# Binder substitutions at the sheet edge of a SWIM-type domain

An exposed β-sheet edge poses a mixed chemical problem. Its backbone needs hydrogen-bond partners to replace water, while the apolar and charged side chains around it each make their own demands on a binder. Such a site, on a SWIM-type domain-containing protein from Culicinae, was examined with variants of a 91-residue minibinder. All structures and effects on binding were predicted computationally, and none was measured.

Target sequence: MEKVSVSLGQVLDYVGDSVRPLREGQNVFDSGHIVCIGYNQKTPDYLRLAAYVLQSSHPSDIPHELELKIGTDYRKWLLKCSCKAGTARCKHIVACLLHLCQ

Starting binder: GVSMSAEERVEIENGRVVLRGKVTIILERKGKRKELEFNSTVYNRDGEIRISVPLSVEFEDSEEAEIIKEEVLKYRRRAARRYRREVKKAQ

Folding the sequences together gives this model.
Amino acid sequence: MEKVSVSLGQVLDYVGDSVRPLREGQNVFDSGHIVCIGYNQKTPDYLRLAAYVLQSSHPSDIPHELELKIGTDYRKWLLKCSCKAGTARCKHIVACLLHLCQ
Amino acid sequence: GVSMSAEERVEIENGRVVLRGKVTIILERKGKRKELEFNSTVYNRDGEIRISVPLSVEFEDSEEAEIIKEEVLKYRRRAARRYRREVKKAQ
Repeated sequence: MEKVSVSLGQVLDYVGDSVRPLREGQNVFDSGHIVCIGYNQKTPDYLRLAAYVLQSSHPSDIPHELELKIGTDYRKWLLKCSCKAGTARCKHIVACLLHLCQ
Repeated sequence: GVSMSAEERVEIENGRVVLRGKVTIILERKGKRKELEFNSTVYNRDGEIRISVPLSVEFEDSEEAEIIKEEVLKYRRRAARRYRREVKKAQ
């Protein structure tokens, strides 16, 4: 595999010492709330992805939209979610990262 | 245009109903045809209906992403309705 990928180790490094985003992200992933993940752009150095994740308490509402730019250095990942969490390590982002490392 | 078809089967696993599907989405847009296939699993966990759809796709642009998202959401709703019917039949 010569393309950019996500490893579990990188996900753990990304979330750092914060257990809650990892635990909540795992729950979002296990619940099957990821509608789909696709890449808009693929280069040797990075992937640009779009993802859609159901709102946990209101799954009939418009899904959250995520934009992920993922390279080999997790410290340079640019990850955004349309939810109101306002942090880069929200549960919806972590769920998508867990999906990608499989 | 866009179309979706699914072949679904009902299974009993550990005494519980599971609905498994092979889903095909055909998208024809801008003179191009894209065919997407994915497997789905519908089951009950902790009193909630869960739908696993492991789909990864290359989106050409945001319009295509929106179309595919909506087709997957449509499938999820249809599958949940069928799952509920199959659970009733098994009672």

In the starting model, binder V57 in strand 5 paired with the backbone of target I37 and Y39, and binder helix 1 lay across target V35, Y52 and P63. Each mutant was built from the running best, initially this design, and compared with it.

## The paired strand and its surroundings

The L55->R, R76->E mutant was predicted to bind the target worse. Binder L55 in strand 5 had rested against target C36, and binder R76 in helix 1 had hydrogen-bonded to the backbone of target G32. Arginine brought charge to an apolar contact, and glutamate lacked arginine's donor groups. Either might have mattered, but the mutant could not be placed reliably and the effects were not separated.

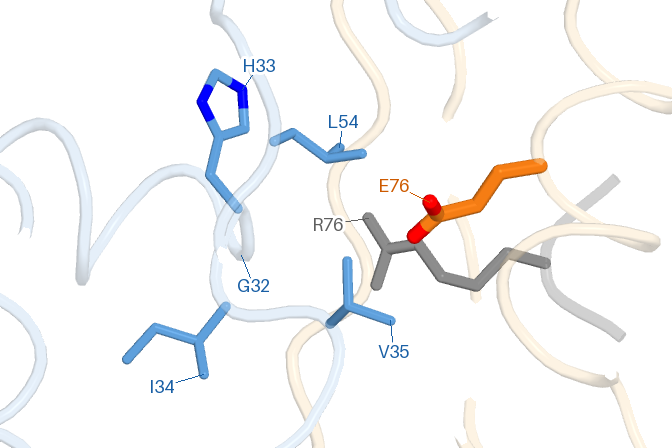
R76->E near target G32, H33 and V35, with the old side chain in gray, the new one in orange and target residues in blue. These views use one predicted model apiece and draw its polar contacts as dashes; the text goes by what most predictions agree on, which may be fewer bonds.

The sequence containing F59->N bound far more loosely in the prediction. Binder F59, in the loop after strand 5, had covered target G38 and A50 and shared a backbone hydrogen bond with target Y39. No dependable complex emerged with asparagine, suggesting that a small polar amide could not replace the ring on this apolar patch.

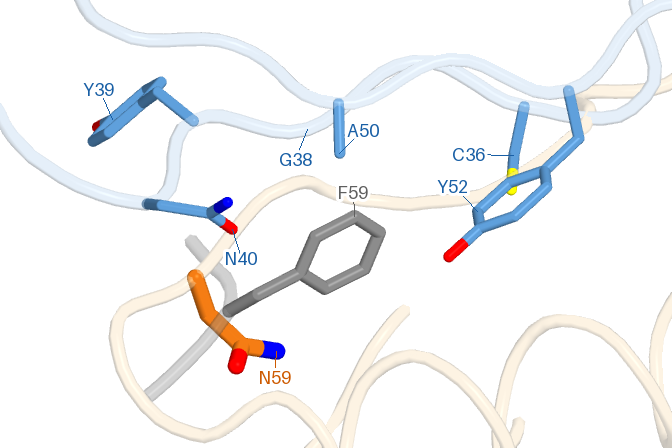
F59->N, superimposed on the earlier pose, with target G38, Y39 and A50.

The E58->F mutant showed essentially unchanged predicted binding. In strand 5, binder E58 had lain against target Y39, hydrogen-bonded to it and formed a salt bridge with target K42. Phenylalanine kept only the packing, so the polar contacts were apparently dispensable or offset by the ring. The substitution was not retained.

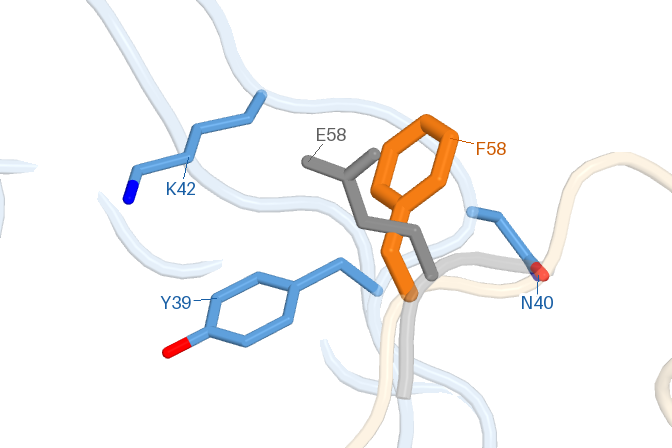
E58->F beside target Y39, N40 and K42.

Within the binder, the combined E58->Y and F59->D changes greatly decreased predicted affinity. No reliable binding geometry was obtained to show what became of the contacts with target G38, Y39, K42 and A50. The single mutants cast suspicion on aspartate, which replaced an apolar ring with a charge, although it was not tested alone.

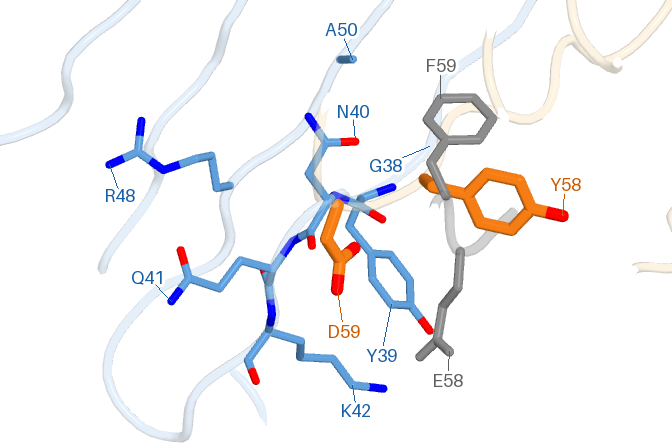
E58->Y and F59->D, superimposed on the earlier pose, near target G38, Y39, K42 and A50.

When I51->H and L55->V were introduced into the running best, modelled binding was left essentially unchanged. Binder I51 in strand 4 had grazed target G32, and histidine only brushed target S31 and G32. Valine preserved leucine's contact with target C36 and added a backbone hydrogen bond to target I37, suggesting that a smaller apolar residue sufficed. Neither substitution was kept.

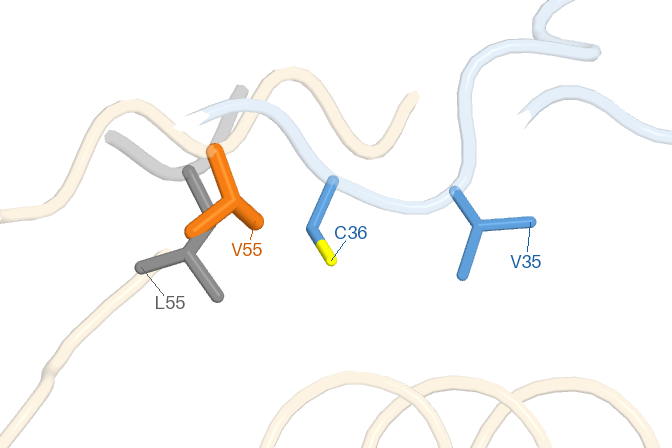
L55->V next to target V35 and C36.

## Helix and strand contacts across the target sheet

Introducing K69->Q was predicted to leave binding intact. Glutamine at this helix 1 position leaned on target Y52 as lysine had, and binder E66 gained contact with the same ring. The positive charge therefore seemed unnecessary. The starting design remained the running best.

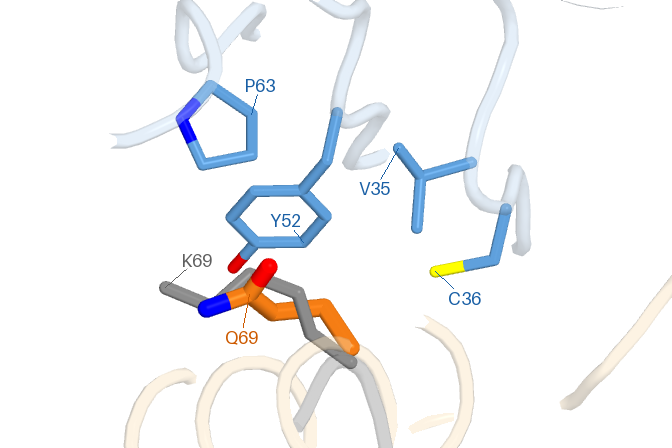
K69->Q near target C36 and Y52.

The S56->V mutant was predicted to bind better. Binder S56 in strand 5 had scarcely reached target I37 and H99, whereas valine packed against target I37 and Y39, and binder F59 gained contact with target Y52. Valine's apolar surface and preference for β-strands plausibly both helped. This mutant became the running best.

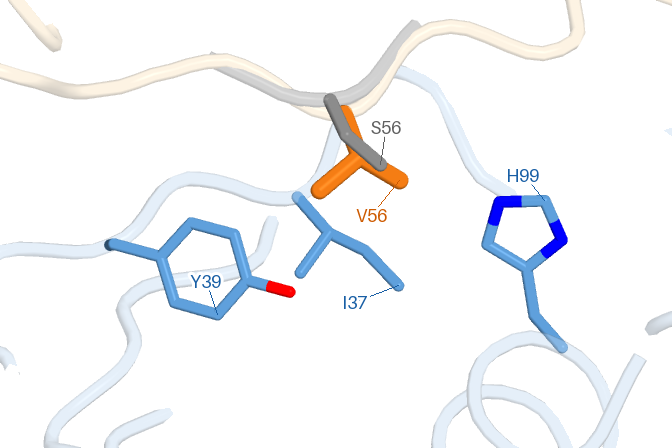
S56->V with target I37, Y39 and H99.

The sequence containing E58->I was computed to bind more loosely. Isoleucine settled against target Y39, which glutamate only skimmed in the running best, and binder Y43 gained a hydrogen bond to the backbone of target D30. However, binder R50 lost its bond to that backbone, and binder V56 lost contact with target I37. Because phenylalanine had been tolerated earlier, the cause might have been β-branching near the new valine rather than hydrophobicity.

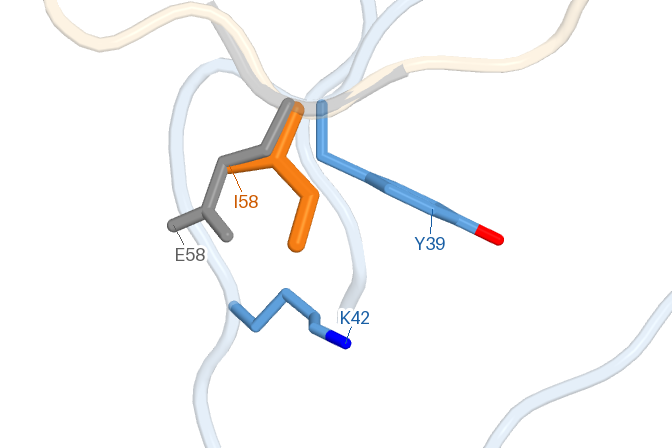
E58->I beside target Y39 and K42.

The K69->A mutant showed poorer predicted binding. Alanine still touched target Y52, but binder F59 no longer did. Together with the tolerance of glutamine, this suggested that a longer side chain here supported the packing around that tyrosine.

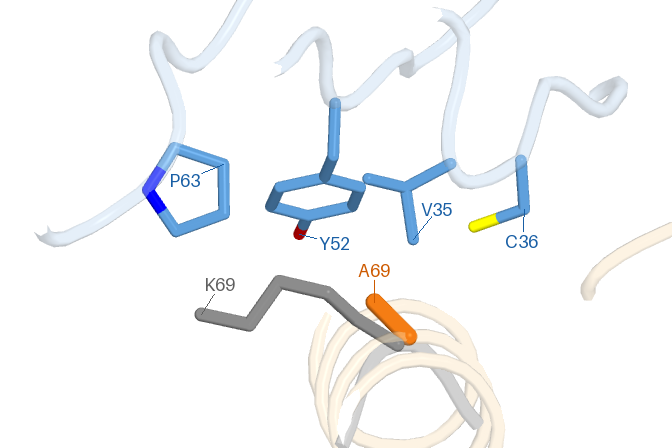
K69->A near target V35, C36 and Y52.

Within binder helix 1, the L73->I change decreased computed affinity. Leucine had spanned target V35 and P63, but isoleucine reached only the proline. The binder shifted, and its F59 lost contact with target Y52. As the two side chains are isomers, the likely cause was shape, perhaps compounded by isoleucine's lower helix propensity.

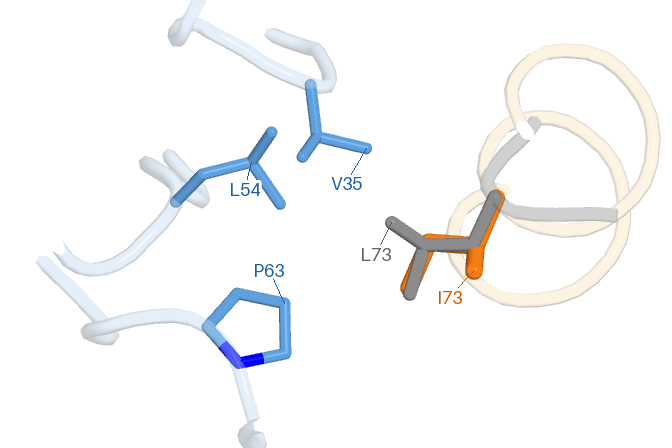
L73->I with target V35, L54 and P63.

When R76->Y was introduced into the running best, predicted binding was weakened. Tyrosine exchanged arginine's hydrogen bond to the backbone of target G32 for packing against target V35 and L54. The binder moved, and its R50, F59 and L73 lost interactions with target D30, Y52 and V35, respectively. The new apolar contacts apparently did not repay these losses.

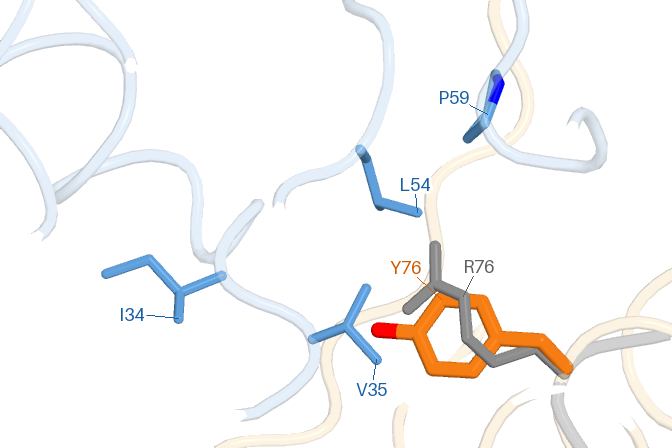
R76->Y near target V35 and L54, with the old binder superimposed on the new pose.

## Strand 4 and the face of helix 1

Introducing R50->L left computed binding about the same. Binder R50 in strand 4 had contacted target D30 and S31 and hydrogen-bonded to the aspartate's backbone. Leucine kept only the contact with target S31, to which binder R45 gained a possibly compensating hydrogen bond. The substitution was not carried forward.

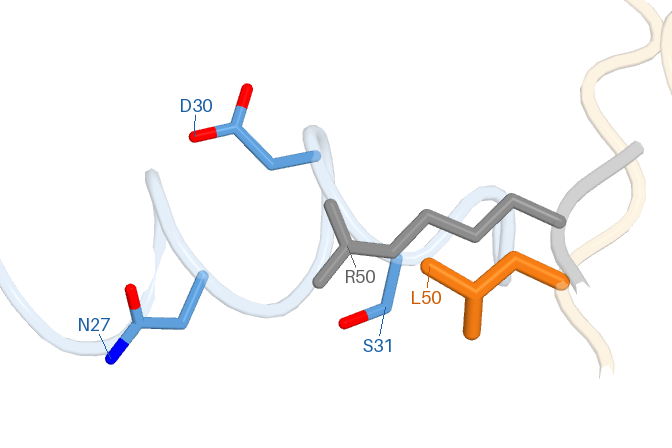
R50->L beside target N27, D30 and S31.

The L73->A mutant was predicted to bind far worse. Without the leucine that had bridged target V35 and P63, the binder could not be positioned with confidence. A methyl group was presumably too short for a site where even isoleucine had fallen short.

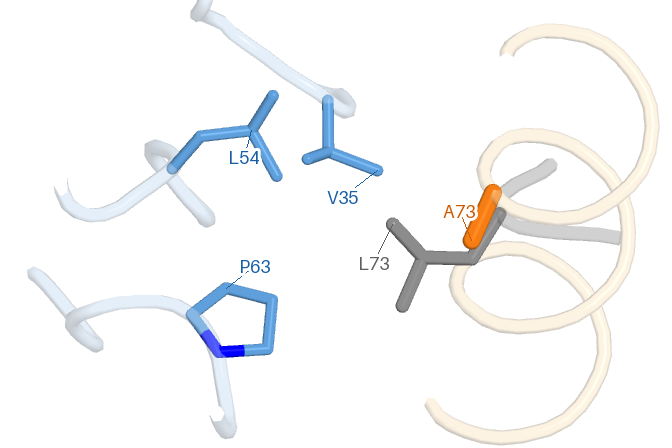
L73->A facing target V35, L54 and P63.

The sequence containing E48->T and R50->Y bound more loosely in the model. In strand 4, binder E48 had marginally touched target S31 and H33, while binder R50 had engaged target D30 and S31. Neither replacement kept a consistent contact with the target. That disengagement might explain the decline, which could not be assigned to either substitution alone.

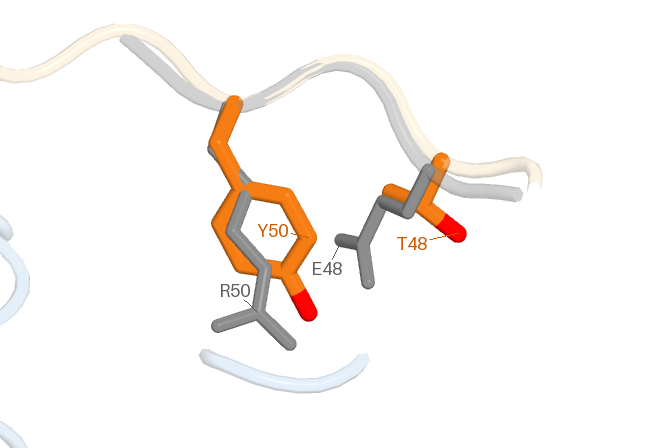
E48->T and R50->Y, with the old binder superimposed on the new pose and no target residue near enough to be drawn.

The A65->F mutant showed far better predicted binding. Binder A65 in helix 1 had reached only target Y52, whereas phenylalanine also covered target C36, I37, G38, A50 and A51. Binder F59 traded its contact with target Y52 for packing against target Y39 and N40, and binder K69 reached target C36. The ring probably filled a hollow above the small side chains of the target sheet. This mutant, which retained S56->V, became the running best.

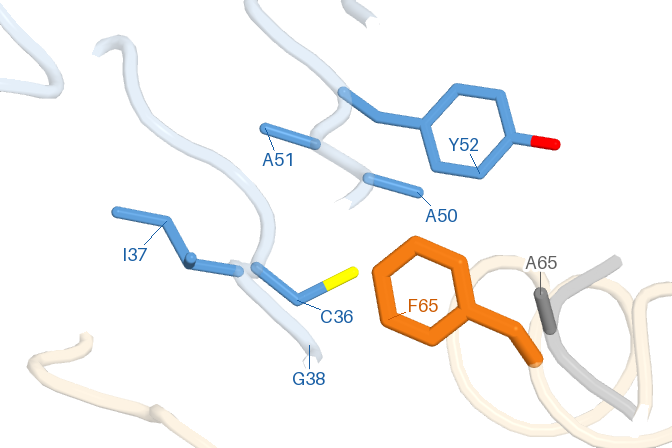
A65->F with target C36, I37, G38, A50, A51 and Y52.

Within the binder, the S52->H and S62->E changes together increased predicted affinity. Neither serine had made a persistent target contact. Binder H52 in strand 4 lay against target D30 and G32 and hydrogen-bonded to the aspartate's backbone. Binder E62 in helix 1 formed a salt bridge with target R48, although it also approached the like charge of target E65. Either substitution could have supplied the gain, and both were kept.

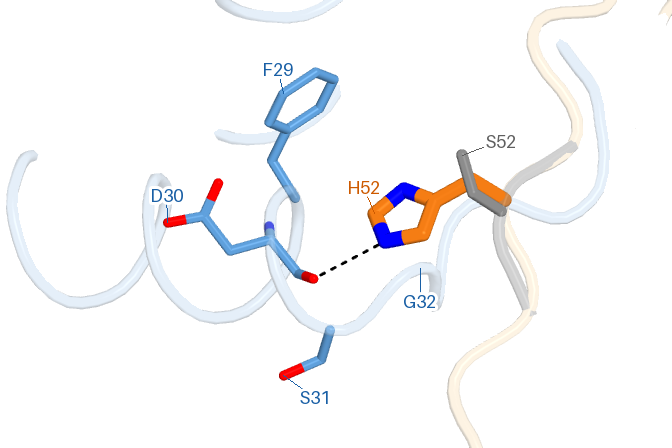
S52->H near target F29, D30, S31 and G32.

## The assembled interface

The best design overall carried S52->H, S56->V, S62->E and A65->F. Its interface was modelled with confidence, and it was predicted to bind far better than the starting design.

Final binder: GVSMSAEERVEIENGRVVLRGKVTIILERKGKRKELEFNSTVYNRDGEIRIHVPLVVEFEDEEEFEIIKEEVLKYRRRAARRYRREVKKAQ

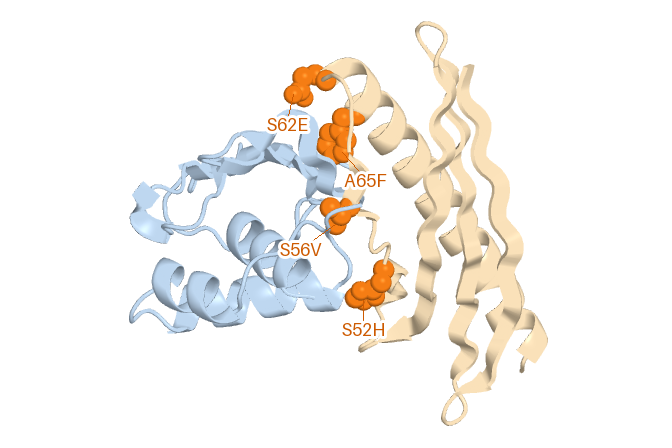
The final complex, with the target in pale blue, the binder in pale orange and side chains that differ from the start as orange spheres.

The predictions favored a binder strand paired with the backbone of target I37 and Y39, flanked by closely fitted apolar side chains. On the binder, these were phenylalanines at 59 and 65 over target G38 and A50, valine at 56 against target I37 and Y39, and leucine at 73 across target V35 and P63. A long side chain at binder position 69, not necessarily charged, suited target Y52. At the rim, the favored design used binder R76 and H52 to hydrogen-bond to the backbone of target G32 and D30, and binder E62 to pair with target R48, although the histidine and glutamate were assessed only together.

The predictions argued against small polar or acidic residues at binder position 59, alanine at 69 or 73, isoleucine at 58 or 73, and tyrosine in place of arginine at 76. Added hydrophobic surface appeared to help where it filled available space, and not where it displaced established contacts for little return.